# A nanobody against an archaeal response regulator

The binder covers a stretch of helix, a neighbouring strand and nearby residues on a response regulator transcription factor from a Nitrososphaerota archaeon. This surface is partly acidic, partly nonpolar and partly basic.

Target sequence: MALDKPRVMIVLEDNDAITNLAGLLWLKSYEVYKASTAEECLSKISELGNRKIHVVIVSQQIALDGRAMLIVNLKRTNGETKILVVADEDTDKTKILDYGADEFTLKPISPENVADKLFMLLTREVVSDNR

Starting nanobody sequence: QVQLQESGGGLVQTGGSLRLSCKASGRIPSNAQMAWSRQAPGKQREFVASILWSSGSTYYSGSVKGRFTVSRDNAKETVYLQMNDLKPEDSAVYYCAALILLESDERVDFPVYWGRGTQVTVSS

The two are predicted to dock like this:
């Protein structure tokens, strides 16, 4: 799978934010998917079947809604999928990670920072496996 | 098909300013993301700034934030990059790009149309 593009799902409320982030990630050779709700995200992931989404990038509001139902469902059904939360500046980051998120980045959204976090999440998995 | 032409490059001293223009040969689609990138010799092309054509929403790389301003004039089919407080590390060929959003049920694609580039050289 070294030749396949990493697949990312952007789950944000703001269409302009989605478009800005998607364009820059696409230029960095990511295969990009989008959703505007937790339900849409889960539905699209189910429809992809064996085409694993490697990272879900999700707003804190969507991620934590319904006692973090998106995070819980992703970890239960797609345990290898990493979850990057776009968090409010004043948030308790311990709480986000305790629900099962793998990483966070703070608002306002910085596509460069998101790209850095994505690279870390994807290479950290490889590096950690090597000890 | 969108053809892009950059202009406004040149030689400028450290601390100086330049304004780049990128004119499209036809109508820029309302769903386009317009971007500036740059490439210095021996380096990979890097993102500089972007603007959504319809909403005017902008984003800047960390290296230029606060010094560069991207803007557009929808009536003239033109995107601008105002570059202030220029530094030698800003020297590069600057490219304009149009990323045209294509949505399918499953994924998002952005066919990209690049301009030919304009050279910016910042002398010490």
């Amino acid at each position: 799978m070294a030749l396949d593009k990493p697949r990312v799902m952007i789950v944000l409320e703001d269409n302009d934010a989605i478009t800005n982030l998607a364009g820059l990630l696409w230029l960095k050779s990511y295969e990009v998917y989008k959703a505007s709700t937790a339900e849409e995200c889960l539905s699209k992931i189910s429809e992809l079947g064996n085409r694993k989404i490697h990272v879900v990038i999700v707003s804190q509001q969507i991620a934590l809604d319904g006692r973090a139902m998106l995070i819980v469902n992703l970890k239960r059904t797609n345990g290898e999928t990493k979850i990057l939360v776009v968090a409010d500046e004043d948030t308790d980051k311990t709480k986000i990670l305790d629900y099962g998120a793998d990483e966070f980045t703070l608002k306002p959204i910085s596509p460069e920072n998101v790209a850095d976090k994505l690279f870390m999440l994807l290479t950290r998995e490889v590096v950690s496996d090597n000890r | 098909q969108v053809q892009l032409q950059e202009s406004g490059g040149g030689l400028v001293q450290t601390g100086g300013s330049l304004r780049l223009s990128c004119k499209a040969s036809g109508r820029i689609p309302s769903n386009a993301q317009m971007a500036w990138s740059r490439q210095a010799p021996g380096k990979q092309r890097e993102f500089v700034a972007s603007i959504l054509w319809s909403s005017g929403s902008t984003y800047y790389s960390g290296s230029v934030k606060g010094r560069f301003t991207v803007s557009r004039d929808n009536a003239k089919e033109t995107v601008y990059l105002q570059m202030n407080d220029l530094k030698p590390e800003d020297s590069a060929v600057y490219y304009c790009a149009a990323l045209i959003l294509l949505e399918s049920d499953e994924r998002v694609d952005f066919p990209v149309y690049w301009g030919r580039g304009t050279q910016v050289t910042v002398s010490s």

Numbering runs sequentially along each chain and follows no antibody scheme. The structures and binding effects described here may be plausible, but all are computed and none is measured. Each trial makes substitutions in the reference, the best binder so far.

## The CDR2 and CDR3 loops

If the reference acquires S55A, which way does predicted binding move? Sharply downward. Ser55 in CDR2 hydrogen bonds to the target's Asp16, and alanine lacks the hydroxyl to do so. The variant has no reliable modelled pose, so blaming the missing bond is an inference.

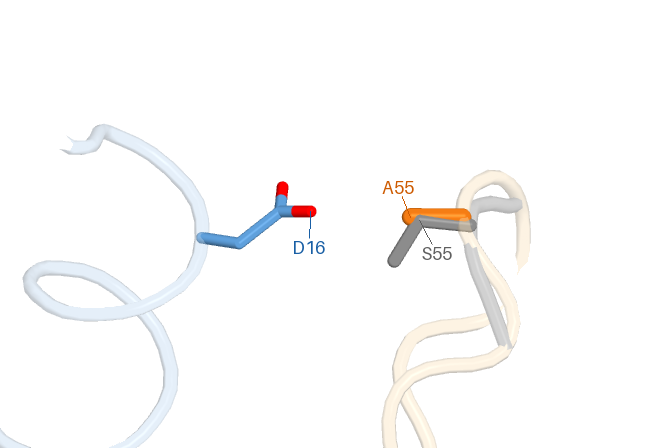
S55A beside the target's Asp16, with the old side chain gray, the new one orange and target residues blue. Throughout, dashed lines are the polar contacts of just the one model drawn; some don't hold up in repeat predictions, and the text doesn't count them.

Could D109L give the binder a tighter hold? No, the predicted hold is looser. Asp109 in CDR3 only grazes the target's Trp26. Leucine might seem a natural partner for that ring, but the variant finds no dependable pose, and so faint a contact does not explain the loss.

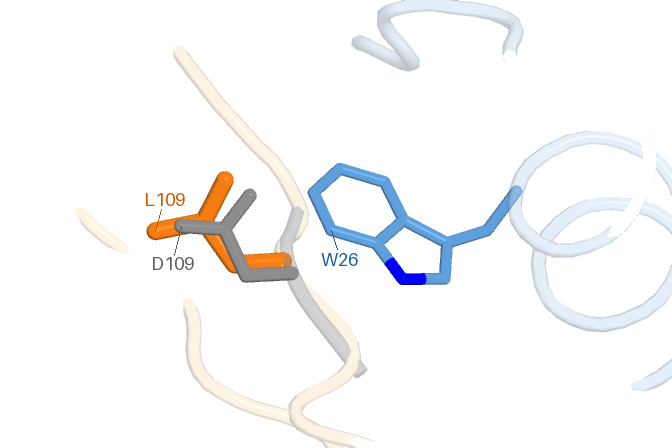
D109L near the target's Trp26.

If L99Y were the only change, would binding stay the same? No, it is predicted to fall steeply. Leu99 in CDR3 rests against the target's Gly23 and Leu27. Glycine lets a neighbour approach the helix closely, and tyrosine may be too bulky for that space, though no trustworthy pose emerges to show it.

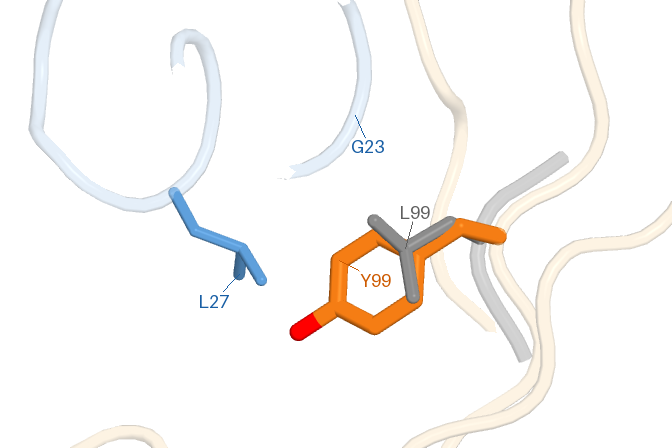
L99Y with the target's Gly23 and Leu27.

Could S50D and E103D together cost the binder some grip? Yes, much of its computed grip, and the pose becomes uncertain. Ser50 in CDR2 just brushes the target's Asn20, while Glu103 in CDR3 lies against the target's Lys34 and forms a salt bridge with it. A new charge at 50 or a shorter reach at 103 could be responsible.

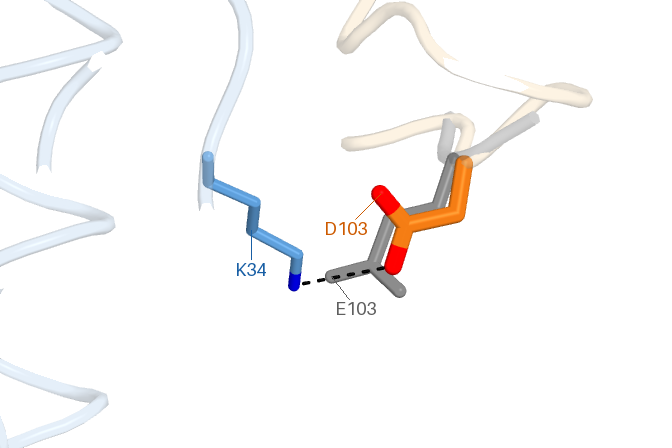
E103D beside the target's Lys34.

## Around the target's Asp16 and Lys34

Is S57R deleterious to binding? No, it is predicted to be advantageous, and it enters the reference. Ser57 in CDR2 touches the target's Asp16 and hydrogen bonds to Asn20. Arginine gives up that bond but keeps the Asp16 contact and forms a salt bridge with the target's Asp14. A long, positive side chain plausibly suits this acidic patch.

Nearby, the binder's Gln33 gains a hydrogen bond to the backbone of the target's Thr19, and its Ser50 gains one to the target's Asn20. The binder's Leu52 and Tyr59 lose some packing.

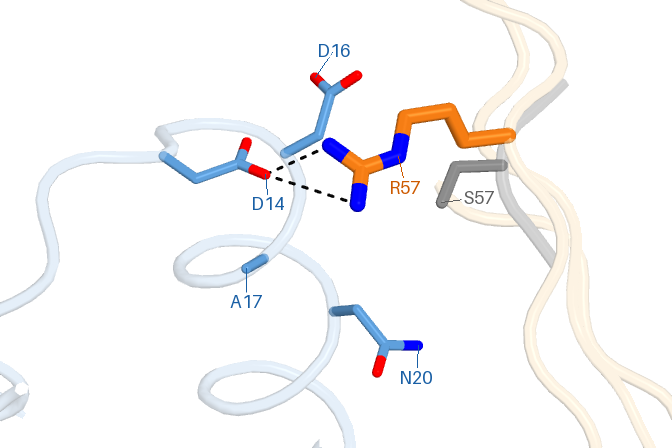
S57R among the target's Asp14, Asp16, Ala17 and Asn20.

Does a variant with E106Y and V112D show enhanced affinity? Yes, predicted affinity rises, and both CDR3 substitutions are carried forward. Glu106 scarcely meets the target's Tyr33, whereas Tyr106 lies against the target's Lys44 and makes a backbone-to-backbone hydrogen bond with Lys34. Asp112 keeps valine's contact with the target's Leu27 and adds Trp26, while the binder's Trp114 also settles on Leu27. Broader contact may explain the gain, but neither substitution can take the credit alone.

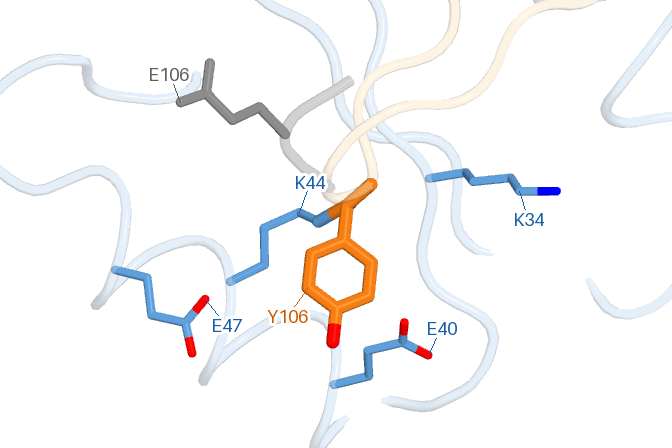
E106Y with the target's Lys34, Glu40, Lys44 and Glu47, the old binder laid onto the new pose.

Suppose the reference takes on S50T and L52Y: where does binding go? Far down, by prediction, with no convincing pose. Ser50 now hydrogen bonds to the target's Asn20, and Leu52 rests on the target's Asp16. Threonine keeps a hydroxyl but adds a methyl group, and tyrosine adds a ring, so either could crowd CDR2 against the helix.

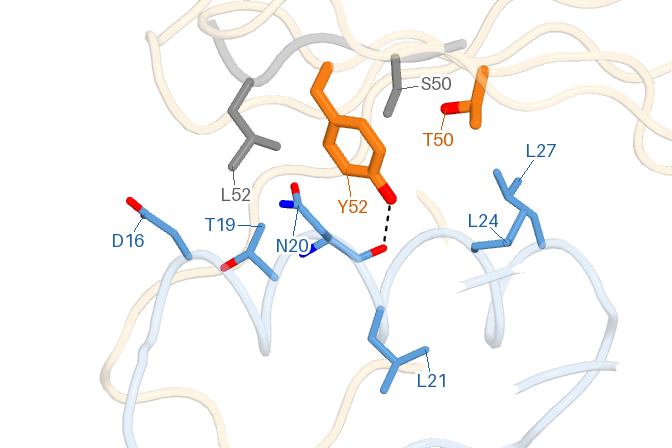
S50T and L52Y with the target's Asp16, Thr19, Asn20, Leu21, Leu24 and Leu27.

Might S54A tighten the hold? No, the modelled hold stays similar, and the reference keeps its serine. Neither residue makes lasting contact with the target from this CDR2 position, which probably explains the tolerance. The binder's Asp109 comes to rest on the target's Trp26, to no evident benefit.

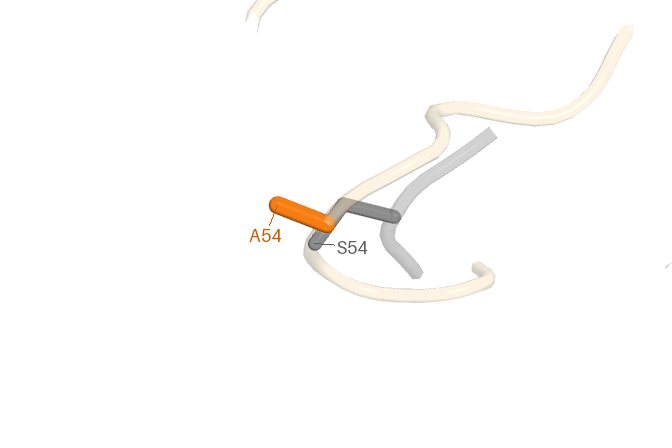
S54A, with no target residue close enough to be drawn.

## CDR3 along the helix and strand

With Y106R and F110K as the only differences, would binding remain the same? No, it is expected to drop greatly, and no reliable pose is found. Tyr106 contacts the target's Lys34 and Lys44, where arginine would bring like charges together. Phe110 covers the target's Thr19, Ala22, Gly23 and Trp26, a largely nonpolar patch that offers lysine's charge little. Either substitution could do the damage.

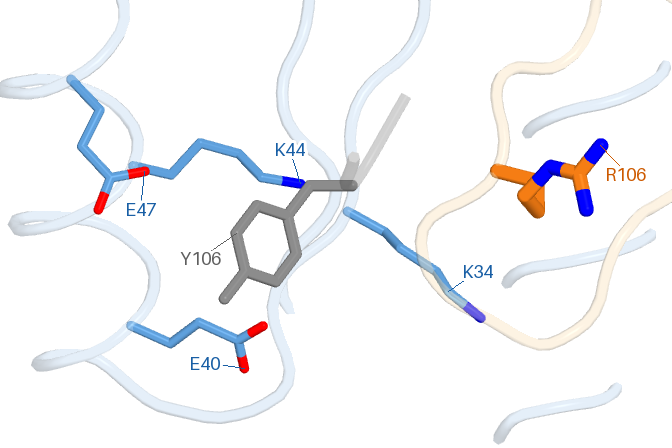
Y106R with the target's Lys34, Glu40, Lys44 and Glu47, the variant laid onto the earlier design's pose.

Could P111E weaken the grip? No, the predicted grip tightens, and Glu111 joins the reference. Pro111 in CDR3 only skims the target's Trp26, and glutamate makes no persistent contact, so the effect is probably indirect. Removing proline may let the loop settle differently: the binder's Val108 gains packing against the target's Ala22 and Tyr33, and its Asp109 hydrogen bonds to the target's Trp26.

The gain comes despite losing the salt bridge from the binder's Glu103 to the target's Lys34, along with some packing by the binder's Phe110 and Asp112.

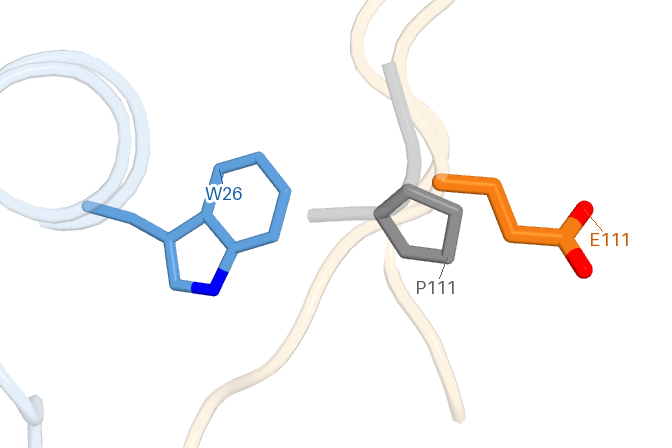
P111E near the target's Trp26.

Is F110S harmful to binding? Yes, severely so in the prediction. Phenylalanine spans the target's Ala22, Gly23 and Trp26, while serine reaches only Trp26. The binder also loses Tyr106's backbone bond, Asp109's hydrogen bond and some Val108 packing, and the return of its Glu103 salt bridge does not compensate. The ring appears to anchor CDR3, which also fits the result with lysine here.

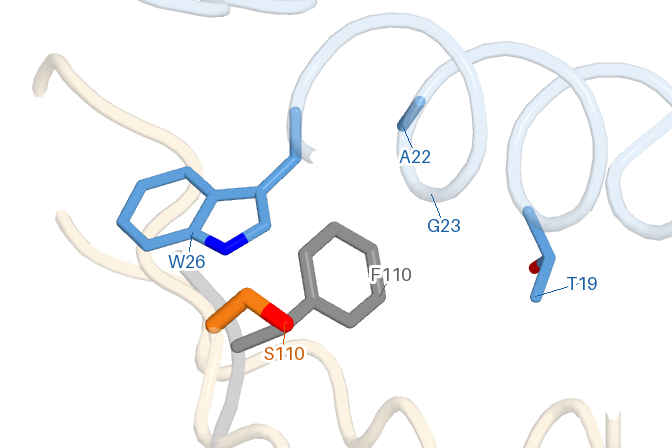
F110S with the target's Thr19, Ala22, Gly23 and Trp26.

## The acidic patch and the strand

Does the L52R variant have higher affinity than the reference? No, computed affinity is greatly diminished. Leucine simply lies against the target's Asp16, whereas arginine forms a salt bridge with it and touches Thr19. However, the binder's Arg57 loses its packing on Asp16, and its Gln33 loses the bond to the target's Thr19 backbone. The new salt bridge seems to come at the expense of the surrounding fit.

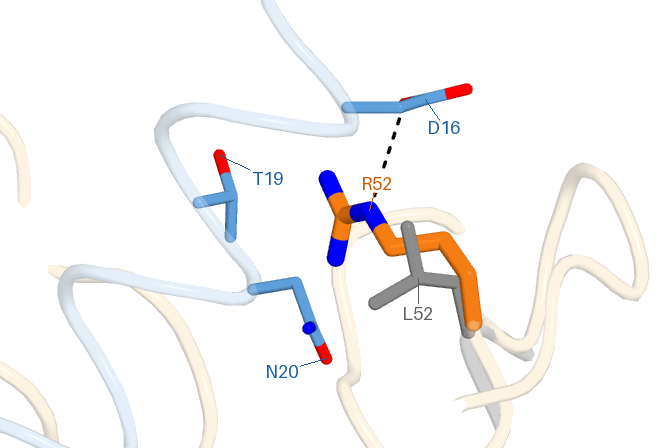
L52R with the target's Asp16, Thr19 and Asn20.

If Y106N is introduced, which way does binding shift? It is predicted to stay about level, and the reference retains tyrosine. Tyr106 touches the target's Tyr33 and Lys44 and bonds to the Lys34 backbone. Asparagine keeps only the Tyr33 contact, and the binder's Val108 leaves the target's Ala22. The ring and the lost contacts therefore seem dispensable in this design.

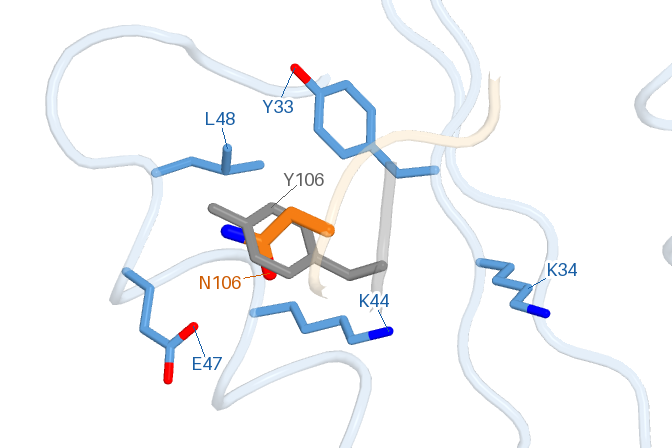
Y106N with the target's Tyr33, Lys34, Lys44, Glu47 and Leu48.

Could L52G strengthen the hold? No, the modelled hold is far looser. Glycine gives up leucine's contact with the target's Asp16, and the binder's Gln33 again loses its bond to the target's Thr19, despite a few contacts gained elsewhere. Taken with arginine and the paired tyrosine trial, this suggests that position 52 needs a medium-sized nonpolar side chain.

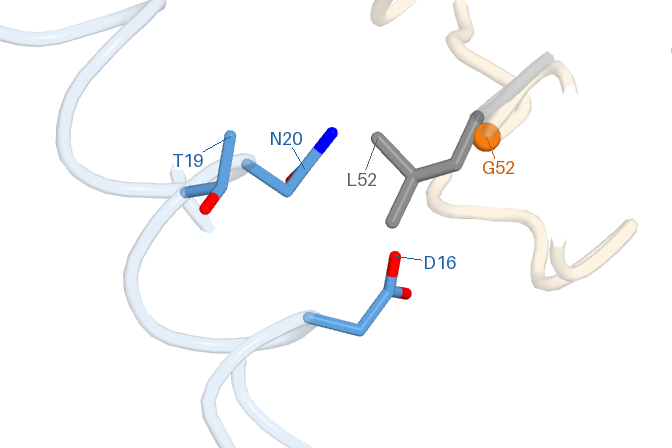
L52G with the target's Asp16, Thr19 and Asn20.

Would R57I and R107L together leave binding unchanged? No, a large decrease is predicted. Arg57 by now forms salt bridges with the target's Asp14 and Asp16, while isoleucine hardly reaches Asp16. Arg107 in CDR3 lies against the target's Glu31 and Tyr33, and leucine keeps only Tyr33. The binder's Ser55 and Gln33 each lose a hydrogen bond too. Removing positive charge beside acidic residues is a likely cause, though the two effects cannot be separated.

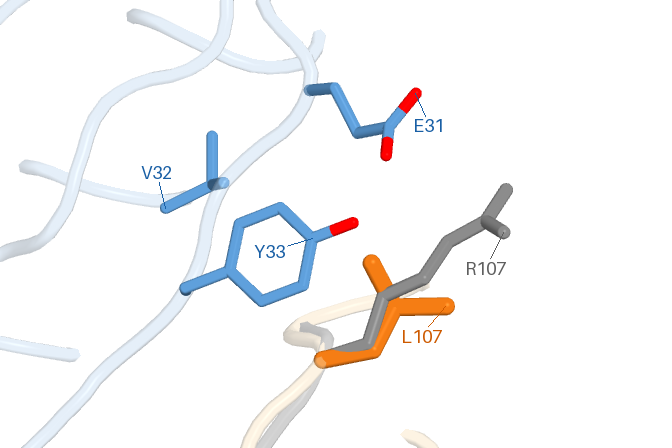
R107L with the target's Glu31, Val32 and Tyr33.

## What the target wants from a binder

The best design carries S57R, E106Y, P111E and V112D. It has a confidently modelled interface and is predicted to bind far better than the starting nanobody.

Final sequence: QVQLQESGGGLVQTGGSLRLSCKASGRIPSNAQMAWSRQAPGKQREFVASILWSSGRTYYSGSVKGRFTVSRDNAKETVYLQMNDLKPEDSAVYYCAALILLESDYRVDFEDYWGRGTQVTVSS

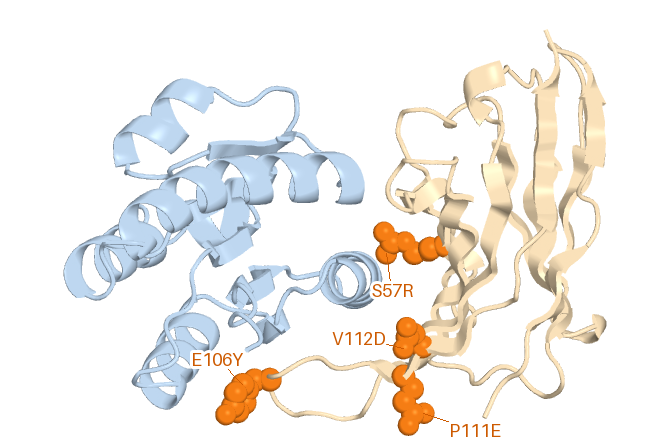
The final complex, with the target pale blue, the binder pale orange and side chains that differ from the start as orange spheres.

At the target's Asp14 and Asp16, the predictions favor a binder with arginine at 57, a small hydrogen-bond donor at 55 and leucine at 52. The binder's Gln33 and Ser50 supply hydrogen bonds to the adjacent Asn20.

Over the target's Ala22, Gly23, Trp26 and Leu27, they favor nonpolar cover, with an aromatic ring at binder position 110 and leucine at 99. Aspartate is preferred to leucine at 109, and glutamate to proline at 111. The binder's Val108 pairs with the target's strand through the Val32 backbone, while position 106 accepts tyrosine or asparagine.

The predictions argue against shrinking Phe110, putting tyrosine at 99, removing the hydroxyl at 55, or replacing Leu52 with a very small or charged residue. They favor a new salt bridge where the surrounding fit holds up, as at 57, and not where it suffers, as at 52.